Side-chain swaps in a nanobody against a YceI family protein

The nanobody covered a surface of β-strands, neighbouring loops and a short helical turn on a YceI family protein from Terriglobia, where small and nonpolar side chains lay among charged ones. Every structure and binding outcome described here came from computation, and none from experiment.

Target sequence, possibly one domain of the protein: MPFPNSIYRHPLLLAAVLLAPAIGSGQTGQIPTFQVIVPESKIDFHVDASVALTGVFAKWAAGLHFTTPYVQSGVLELIVQAASVKAGSSLKEGKLKGNDFFAVKENPEITFRSKKIVLTGTDAYRVDGDFTIRGLTKEESLTLNYSPDRPDEGRIRGRMVFDRRQYGMTHGIPLIKIADRVEVGVDLKIRRLSGPRPIQKKE

Starting nanobody (VHH): QVQLAESGGGLVQPGGSLRLSCSASGGKFSYSTMGWYRQAPGKQRELVASITSNPDAFTNYADSVKGRFTISRDNVEKRVYLEMNNLKPEDTAVYYCNAYARLKNYWGQGTQVTVSS

Predicted structure:
């Protein structure tokens, strides 16, 4: 049985090369393709609490996919293995994986898939998409900044804020005050493998 | 896993019309970027049309089909369509539905379109 975690570690380096031009026709040389450099990237979260609660996910995959040269066609997708959370202690990690928070047994993945990318400033974007956690999907927005490093490399830094109560995380921990707001950080090193820089289509 | 099934292919005379349909099962259709590709005998598979998954769906067409073909999607019925008008003999090919979702590409089995007198 093929398992889906083939897309979560290092296969992105090989898959990015395989995804670029071999399938496309007519548009292949004009469609940008990107590779996420996972070892130089991270996905984390922070929640204000009486005892600071910050976590980093050790297993995840990300992609930026285009079928046209235009930014509006871009799809940013993140697939996070919820059980991979590292939070500095086994106690915190156990609570995060439990039914009051991520409920990883029934809901192994936390995902974001973009539906709309809007330029908001110089190398700044609002990315609206579907965020799924605890099996519930709602539209959330990711504020993105792109920082170029080389002509074909750069870094995407994103922030998303969501209300955990909207996803059924309504319980607290005794004697600990935990905010409802969750701040998600996305820090991706990316390399453009082929095609032009994406452009904004005027319609 | 995402499974795709094409339908609507067939034999048609030049200048005729066909509507291809692709149904998706497994996975979440509303998250997929959908496309139609075609492959004629002895040629490489080529993109015909694509459509993104968002409410402001963005479409793209190969130059050879612009103005004649229209891609659309129905997120309720989980289908993608290719309306093909003014068909020409060079449109003869096996047409494949494609979905990009969960960082992978998925393909249907193909449906034959033949444009001939």
């Amino acid at each position: 049985m093929p398992f889906p975690n083939s897309i979560y570690r290092h296969p992105l380096l090989l898959a990015a090369v395989l995804l670029a031009p071999a399938i496309g026709s007519g548009q292949t040389g004009q469609i940008p393709t990107f590779q996420v450099i996972v070892p130089e990237s991270k996905i984390d979260f922070h929640v204000d609490a009486s005892v600071a609660l910050t976590g980093v996910f050790a297993k995840w995959a990300a992609g930026l996919h285009f079928t046209t040269p235009y930014v509006q066609s871009g799809v940013l997708e993140l697939i996070v293995q919820a059980a991979s959370v590292k939070a500095g202690s086994s106690l915190k990690e156990g609570k995060l994986k439990g039914n009051d928070f991520f409920a990883v047994k029934e809901n192994p993945e936390i995902t974001f898939r973009s539906k709309k990318i809007v330029l908001t400033g110089t190398d700044a974007y609002r990315v609206d998409g579907d965020f799924t956690i605890r099996g519930l999907t709602k539209e959330e927005s990711l504020t993105l900044n792109y920082s170029p490093d080389r002509p074909d490399e750069g870094r995407i830094r994103g922030r998303m804020v969501f209300d955990r109560r909207q996803y059924g995380m309504t319980h607290g921990i005794p004697l600990i005050k935990i905010a409802d707001r969750v701040e998600v950080g996305v820090d991706l090193k990316i390399r453009r493998l082929s095609g032009p820089r994406p452009i904004q289509k005027k319609e | 896993q995402v499974q795709l099934a094409e339908s609507g292919g067939g034999l048609v005379q030049p200048g005729g019309s066909l509507r291809l349909s692709c149904s998706a099962s497994g996975g979440k259709f509303s998250y997929s970027t959908m496309g139609w590709y075609r492959q004629a005998p002895g040629k490489q598979r080529e993109l015909v049309a694509s459509i993104t998954s968002n409410p402001d769906a963005f479409t793209n067409y190969a130059d050879s089909v612009k103005g004649r073909f229209t891609i659309s999607r129905d997120n309720v019925e989980k289908r993608v369509y290719l309306e093909m008008n003014n068909l020409k003999p060079e449109d003869t090919a096996v047409y494949y539905c494609n979905a990009y979702a969960r960082l992978k590409n998925y393909w249907g089995q193909g449906t034959q379109v033949t444009v001939s007198s």

Residues were numbered sequentially along each chain, without an antibody numbering scheme. All swaps were in the nanobody, and each variant was compared with the parent sequence, meaning the best design up to that point.

The first swap was Arg102→Asn in CDR3. The arginine formed a salt bridge with target Glu109, lay against target Ile79 and hydrogen-bonded to target Glu77 through its backbone. The variant was predicted to bind far less tightly than the parent sequence, and the model could not place it reliably. A short, neutral asparagine probably could not replace the long, charged side chain that reached Glu109.

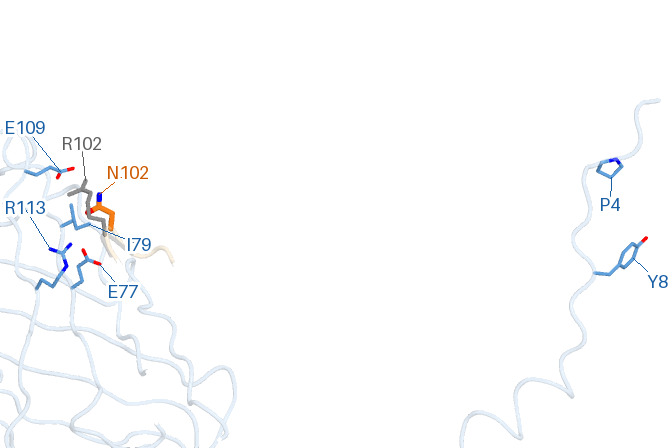
Arg102→Asn near target Glu77, Ile79 and Glu109, with the old side chain in gray, the new one in orange and target residues in blue. The close-ups each come from a single predicted structure, whose polar contacts are dashed; the text counts only contacts that most of the models share.

Thr33→Val changed a CDR1 residue that rested against target Thr67. The variant showed improved predicted binding and became the parent sequence. Val33 only grazed target His65, Thr67 and Val75, and the nanobody shifted: its Ser32 met target Val75, while its Tyr31 and Pro55 left target Arg113 and Lys115, respectively. Replacing a hydroxyl with a methyl may have suited this uncharged patch.

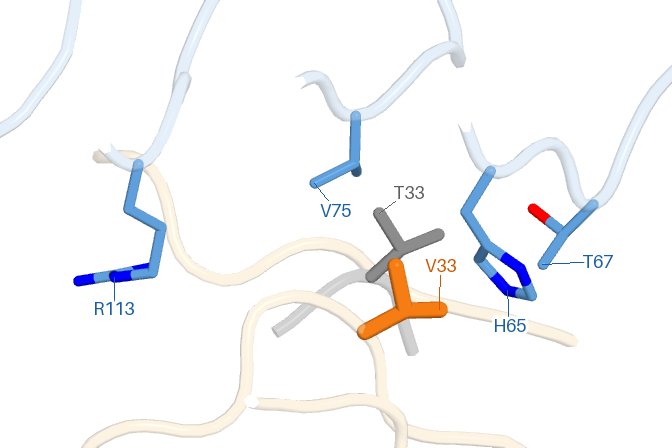
Thr33→Val with target His65, Thr67, Val75 and Arg113.

Val33→Thr was next combined with Phe58→Tyr in CDR2. The valine lightly touched target His65, Thr67 and Val75, and the phenylalanine lay against target Gln72 and Ser73. Predicted affinity declined. Tyr58 kept the same partners, and in a shifted pose Thr33 and the backbone of nanobody Tyr31 hydrogen-bonded to target Arg113, while nanobody Ser32 left target Val75. The new bonds evidently did not compensate, and the cost could not be divided between the swaps.

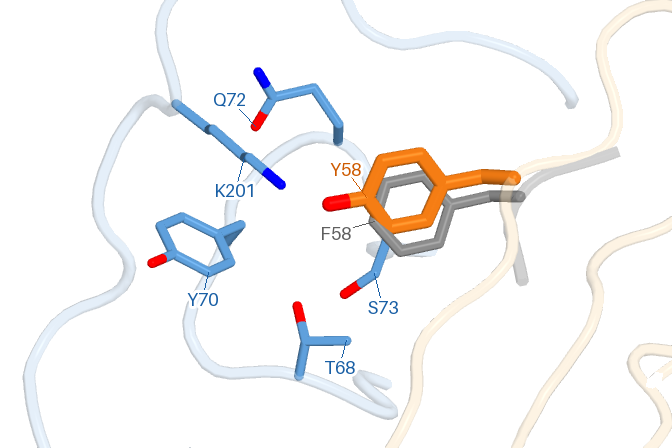
Phe58→Tyr with target Thr68, Tyr70, Gln72, Ser73 and Lys201.

Leu103→Phe and Asn105→Asp were made together in CDR3. The leucine sat against target Ala61, Ala62, Glu77 and Ile79, with a backbone hydrogen bond to Glu77, and the asparagine brushed target His65. In the model, the pair greatly weakened the interface. Phe103 kept the leucine's contacts and added target Gly63, and Asp105 still brushed His65, but the pose moved and nanobody Asn54 lost its hydrogen bond to the backbone of target Lys115. Either the bulkier ring or the new charge could have been responsible.

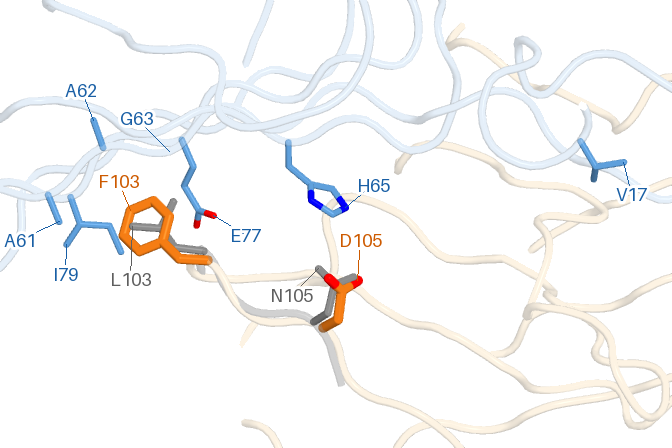
Leu103→Phe and Asn105→Asp with target Ala61, Ala62, Gly63, His65, Glu77 and Ile79.

Ala101→Val enlarged a CDR3 residue in marginal contact with target Glu77. This variant was a stronger predicted binder than the parent sequence and replaced it, so both Val33 and Val101 were carried forward. Val101 itself remained marginal, but the pose changed. Nanobody Tyr31 settled against target Arg113, bonded to it through the backbone and hydrogen-bonded to target Asp130, while the Ser32 and Asn54 contacts with target Val75 and Lys115 were lost. The benefit was probably indirect, with the branched side chain adjusting how the loops sat.

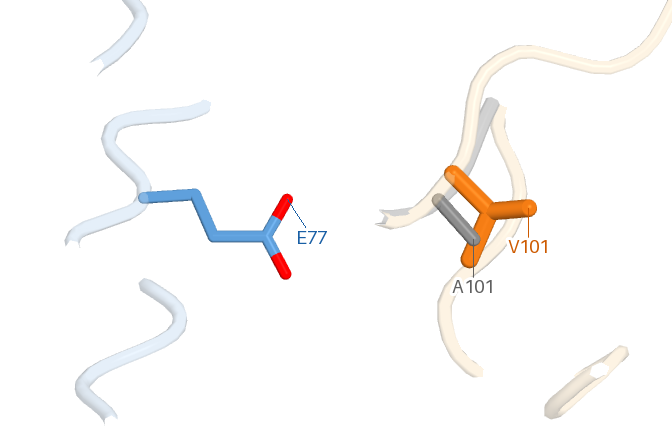
Ala101→Val beside target Glu77.

Tyr100→Phe removed the hydroxyl from a CDR3 ring that lay against target His65. The variant was expected to bind much less tightly than the parent sequence. Phe100 still met His65, but nanobody Tyr31 no longer rested against target Asp130, and nanobody Phe58 lost target Tyr70 and Lys201. The hydroxyl appeared to matter, although the local contacts did not show why.

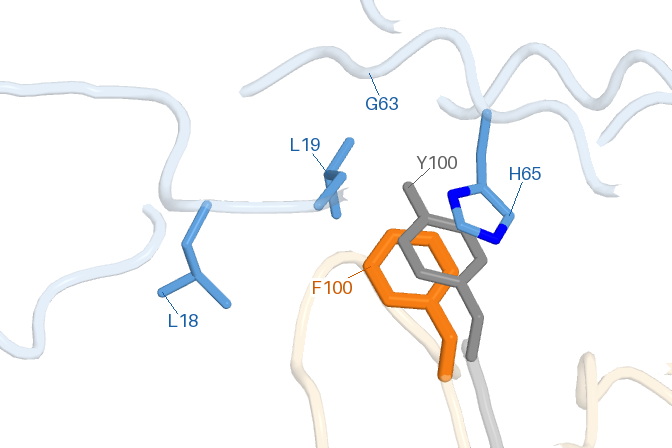
Tyr100→Phe with target Leu18, Leu19, Gly63 and His65.

Val33→Thr was then tested alone, in a parent sequence whose valine rested against target Thr67. The variant showed reduced predicted binding. Thr33 kept that contact, and nothing else changed appreciably. Because the two side chains are nearly the same shape, the result suggested a preference for a nonpolar group here, in agreement with the earlier forward swap.

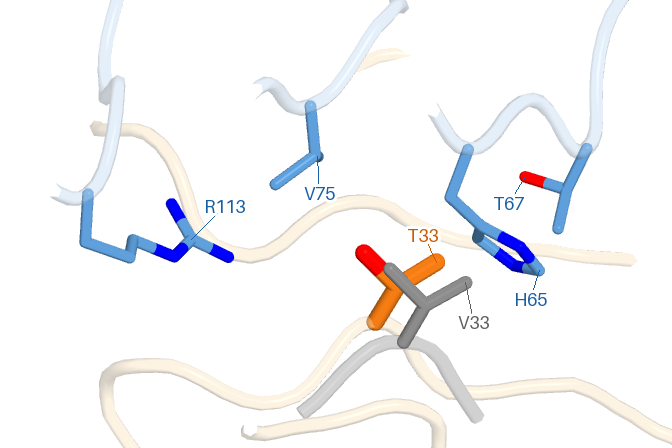
Val33→Thr with target His65, Thr67, Val75 and Arg113.

Lys104→Glu reversed the charge of a CDR3 residue that had no persistent partner on the target. Predicted affinity fell sharply. Glu104 had no persistent partner either, so direct contacts did not explain the loss. One possibility was that a negative charge was unfavorable on a loop that bound at target Glu77 and Glu109.

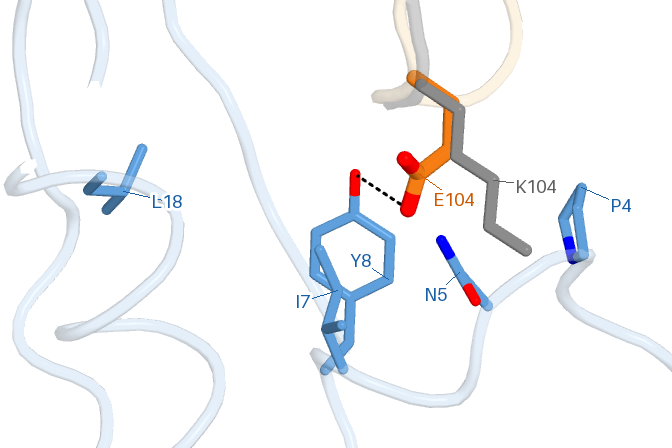
Lys104→Glu with target Pro4, Asn5, Ile7, Tyr8 and Leu18.

Tyr100→Gln was paired with Leu103→Ala. The tyrosine covered target His65, and the leucine covered target Ala61, Ala62, Glu77 and Ile79 while bonding to Glu77 through its backbone. The model indicated a greatly weakened interface and gave no dependable binding geometry. Losing both the ring and the branched side chain probably left CDR3 too little surface to bury, though their separate effects were unknown.

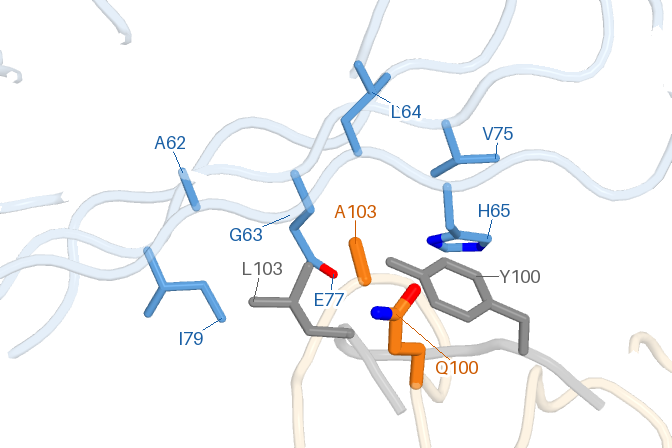
Tyr100→Gln and Leu103→Ala with target Ala62, His65, Glu77 and Ile79.

Ser30→Arg placed a long, positive side chain at a CDR1 position with no lasting target contact. The variant was a weaker predicted binder than the parent sequence, even though Arg30 formed a salt bridge with target Asp130. An exposed salt bridge may not repay the cost of ordering and partly dehydrating an arginine, and nanobody Tyr31 already used that aspartate.

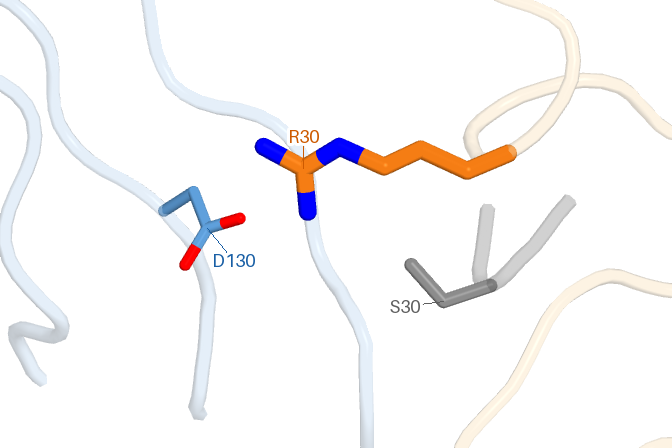
Ser30→Arg beside target Asp130.

Asn54→Arg altered a CDR2 residue that grazed target Lys115. The variant was predicted to bind far less tightly. Arg54 found no stable partner, and the nanobody moved. Its Asp56 made a salt bridge with target Lys115 and its Leu47 met target Thr67, but its Tyr31 lost target Asp130 and its Val33 lost Thr67. A large positive side chain near target Lys115 and Lys116 may have forced the rearrangement.

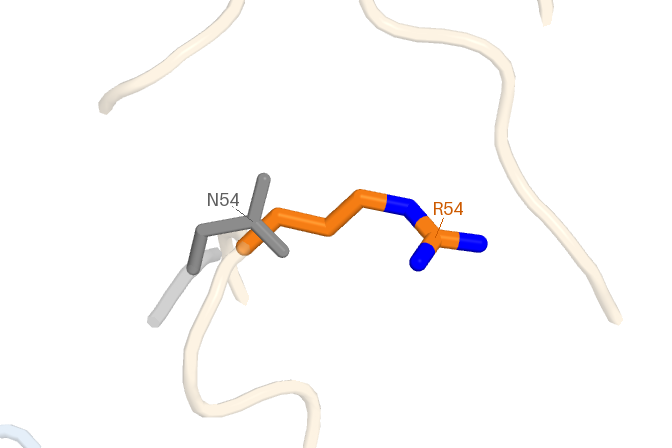
Asn54→Arg, with the old binder laid onto the new pose and no target residue close enough to be drawn.

Val101→Thr put a hydroxyl on the CDR3 residue that lightly touched target Glu77. The variant showed greatly reduced predicted binding. Thr101 touched Glu77 just as lightly, but the pose shifted. Nanobody Ser32 moved against target Arg113, and nanobody Tyr31 lost its hold on Arg113 and its hydrogen bond to target Asp130. These were the Tyr31 contacts that had arrived with valine, suggesting that they depended on a side chain at 101 that was nonpolar as well as branched.

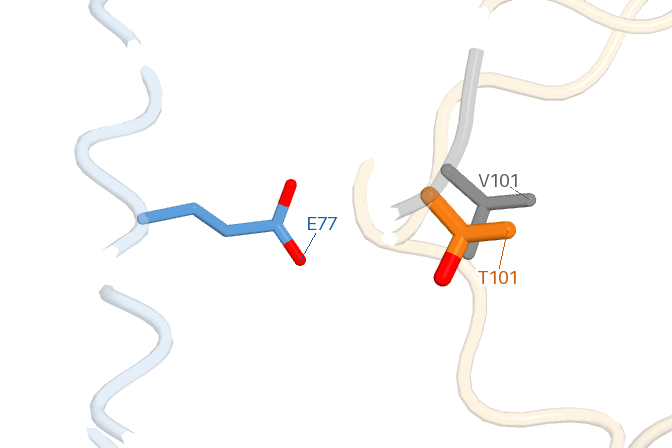
Val101→Thr beside target Glu77.

Asp56→Tyr in CDR2 was combined with Asn105→Gln in CDR3. The aspartate formed a salt bridge with target Lys116, and the asparagine skimmed target His65. Predicted affinity dropped steeply. Tyr56 lay against Lys116 and Gln105 against His65, but in the shifted pose nanobody Tyr31 lost target Asp130 and nanobody Ser50 lost its hydrogen bond to the backbone of target Thr67. Giving up the charge pair was a plausible cause, although neither swap was tested alone.

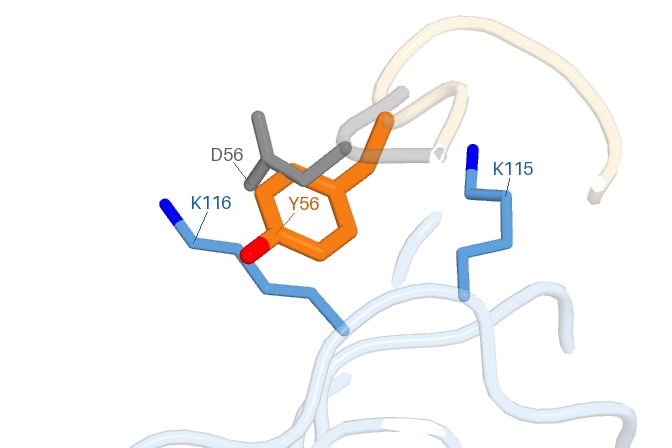
Asp56→Tyr with target Lys115 and Lys116.

Tyr100→Asn and Arg102→Tyr replaced the ring against target His65 and the arginine that engaged target Glu77, Ile79 and Glu109. The modelled interface was greatly weakened, and no trustworthy complex emerged. The variant could no longer form the salt bridge to Glu109, and it had no ring at 100. Either loss might have sufficed, since single swaps at each position had already been costly.

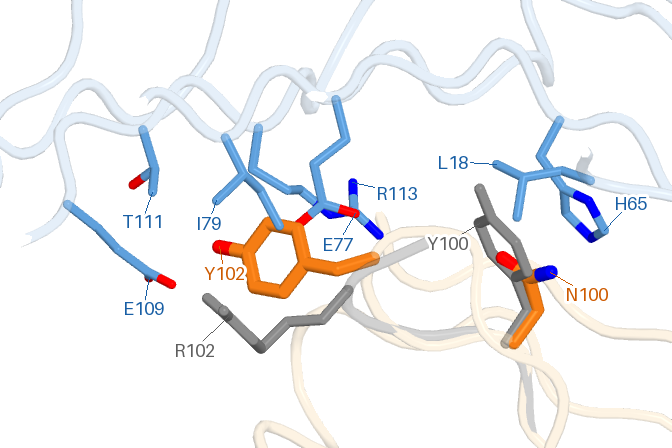
Tyr100→Asn and Arg102→Tyr, laid onto the earlier design's pose, with target His65, Glu77, Ile79 and Glu109.

Ser53→Asp in CDR2 accompanied Tyr100→His. The serine hydrogen-bonded to target Arg113, and the tyrosine rested against target His65. The variant was a much weaker predicted binder than the parent sequence. Asp53 made a salt bridge with Arg113 and His100 stayed against His65. However, nanobody Ser50 lost its bond to the backbone of target Thr67, Phe58 left target Tyr70, and the Arg102 backbone released target Glu77. The result fitted a need for tyrosine at 100, but a cost from Asp53 could not be excluded.

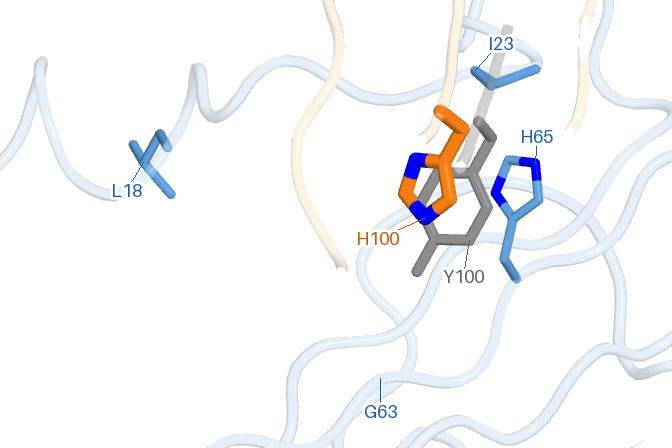
Tyr100→His with target Leu18, Ile23, Gly63 and His65.

Ser30→Arg was tried again, this time with Pro55→Asp in CDR2. The serine had no lasting contact, and the proline lay against target Lys115. The variant was predicted to bind more tightly and became the parent sequence, with both swaps retained. Asp55 stayed against Lys115 and formed a backbone-to-backbone hydrogen bond with it. Arg30 also lay against Lys115 despite their shared charge, and like charges approached between Asp55 and target Glu139 and between nanobody Arg102 and target Arg113. In the new pose, nanobody Val33 reached target Val75 and Asn54 bonded to the backbone of target Gly74. The nanobody gave up hydrogen bonds from Ser53 and the Tyr31 backbone to target Arg113, and from Ser50 to the target Thr67 backbone.

Since Arg30 alone had been unfavorable in the same parent sequence, adding Asp55 made the difference, perhaps because removing proline freed a backbone NH and let the loop resettle. Whether Asp55 needed Arg30 was not tested.

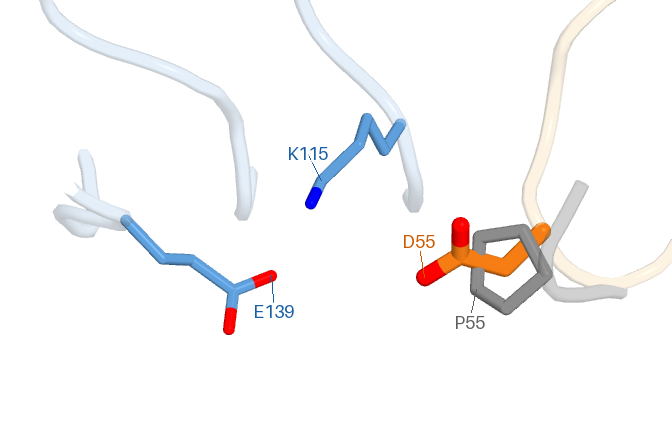
Pro55→Asp with target Lys115 and Glu139.

Tyr100→Glu replaced the ring against target His65 with an acid. The variant showed greatly reduced predicted binding, and its position on the target was uncertain. Glutamate offered no flat surface for His65 and brought a negative charge toward target Glu77, either of which could have hurt.

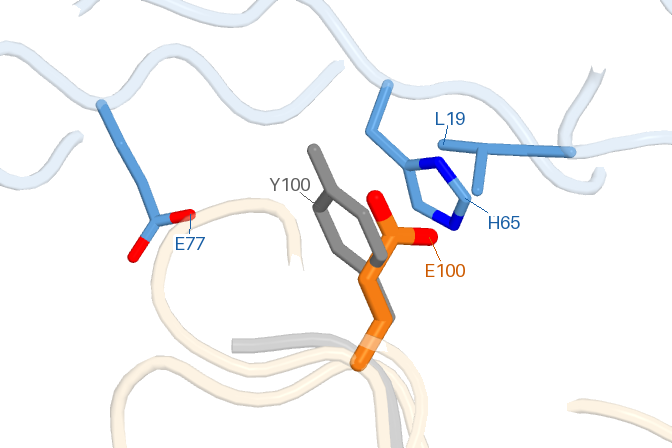
Tyr100→Glu, laid onto the earlier design's pose, with target Leu19, His65 and Glu77.

Tyr31→Arg changed the CDR1 ring that lay against target Arg113 and Asp130 and hydrogen-bonded to the latter. Predicted affinity declined sharply. Arg31 formed a salt bridge with Asp130, lay against Arg113 and bonded to it through the backbone. The pose shifted, restoring the bond from nanobody Ser50 to the target Thr67 backbone and bringing Asn60 against target Thr68, but Arg30 left target Lys115 and Val33 left target Val75. A neutral ring probably suited this mixed pair of charges better than a positive side chain beside Arg113.

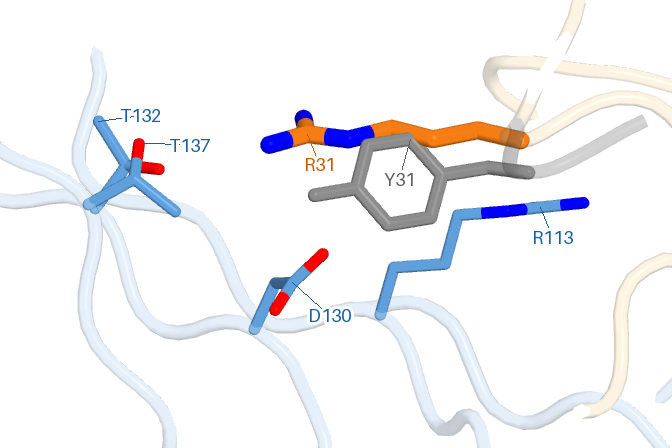
Tyr31→Arg with target Arg113, Asp130, Thr132 and Thr137.

The best design overall carried Ser30→Arg, Thr33→Val, Pro55→Asp and Ala101→Val. It was predicted to bind far better than the starting nanobody, with a confidently modelled interface.

Final sequence: QVQLAESGGGLVQPGGSLRLSCSASGGKFRYSVMGWYRQAPGKQRELVASITSNDDAFTNYADSVKGRFTISRDNVEKRVYLEMNNLKPEDTAVYYCNAYVRLKNYWGQGTQVTVSS

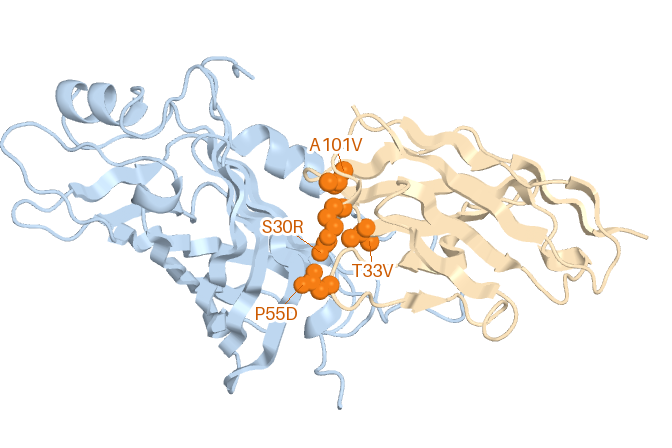
The whole final complex, with the target in pale blue, the nanobody in pale orange and the side chains that differ from the start as orange spheres.

Taken together, the predictions favored a CDR3 with tyrosine at 100 against target His65, arginine at 102 reaching target Glu109, and leucine at 103 over target Ala61 to Gly63, with the backbone of 102 and 103 bonded to target Glu77. Every variant that replaced one of these residues fared far worse, although Leu103 was only changed alongside other swaps. Valine was preferred to threonine both at 33, over target His65, Thr67 and Val75, and at 101, where it seemed to act through the pose.

Around that core, the predictions favored tyrosine at 31 against target Arg113 and Asp130, asparagine over arginine at 54, and aspartate at 55 against target Lys115, at least alongside Arg30. Nanobody Ser50 and Asn60 supplied hydrogen bonds to target Thr67 and Phe58 covered target Gln72 and Ser73, but none was varied alone. The predictions disfavored acids at 100 and 104, arginine at 31 and 54, and polar substitutes for the valines. A new salt bridge was no assurance of better predicted binding, and the favorable swaps all came with a change in how the nanobody sat on the target.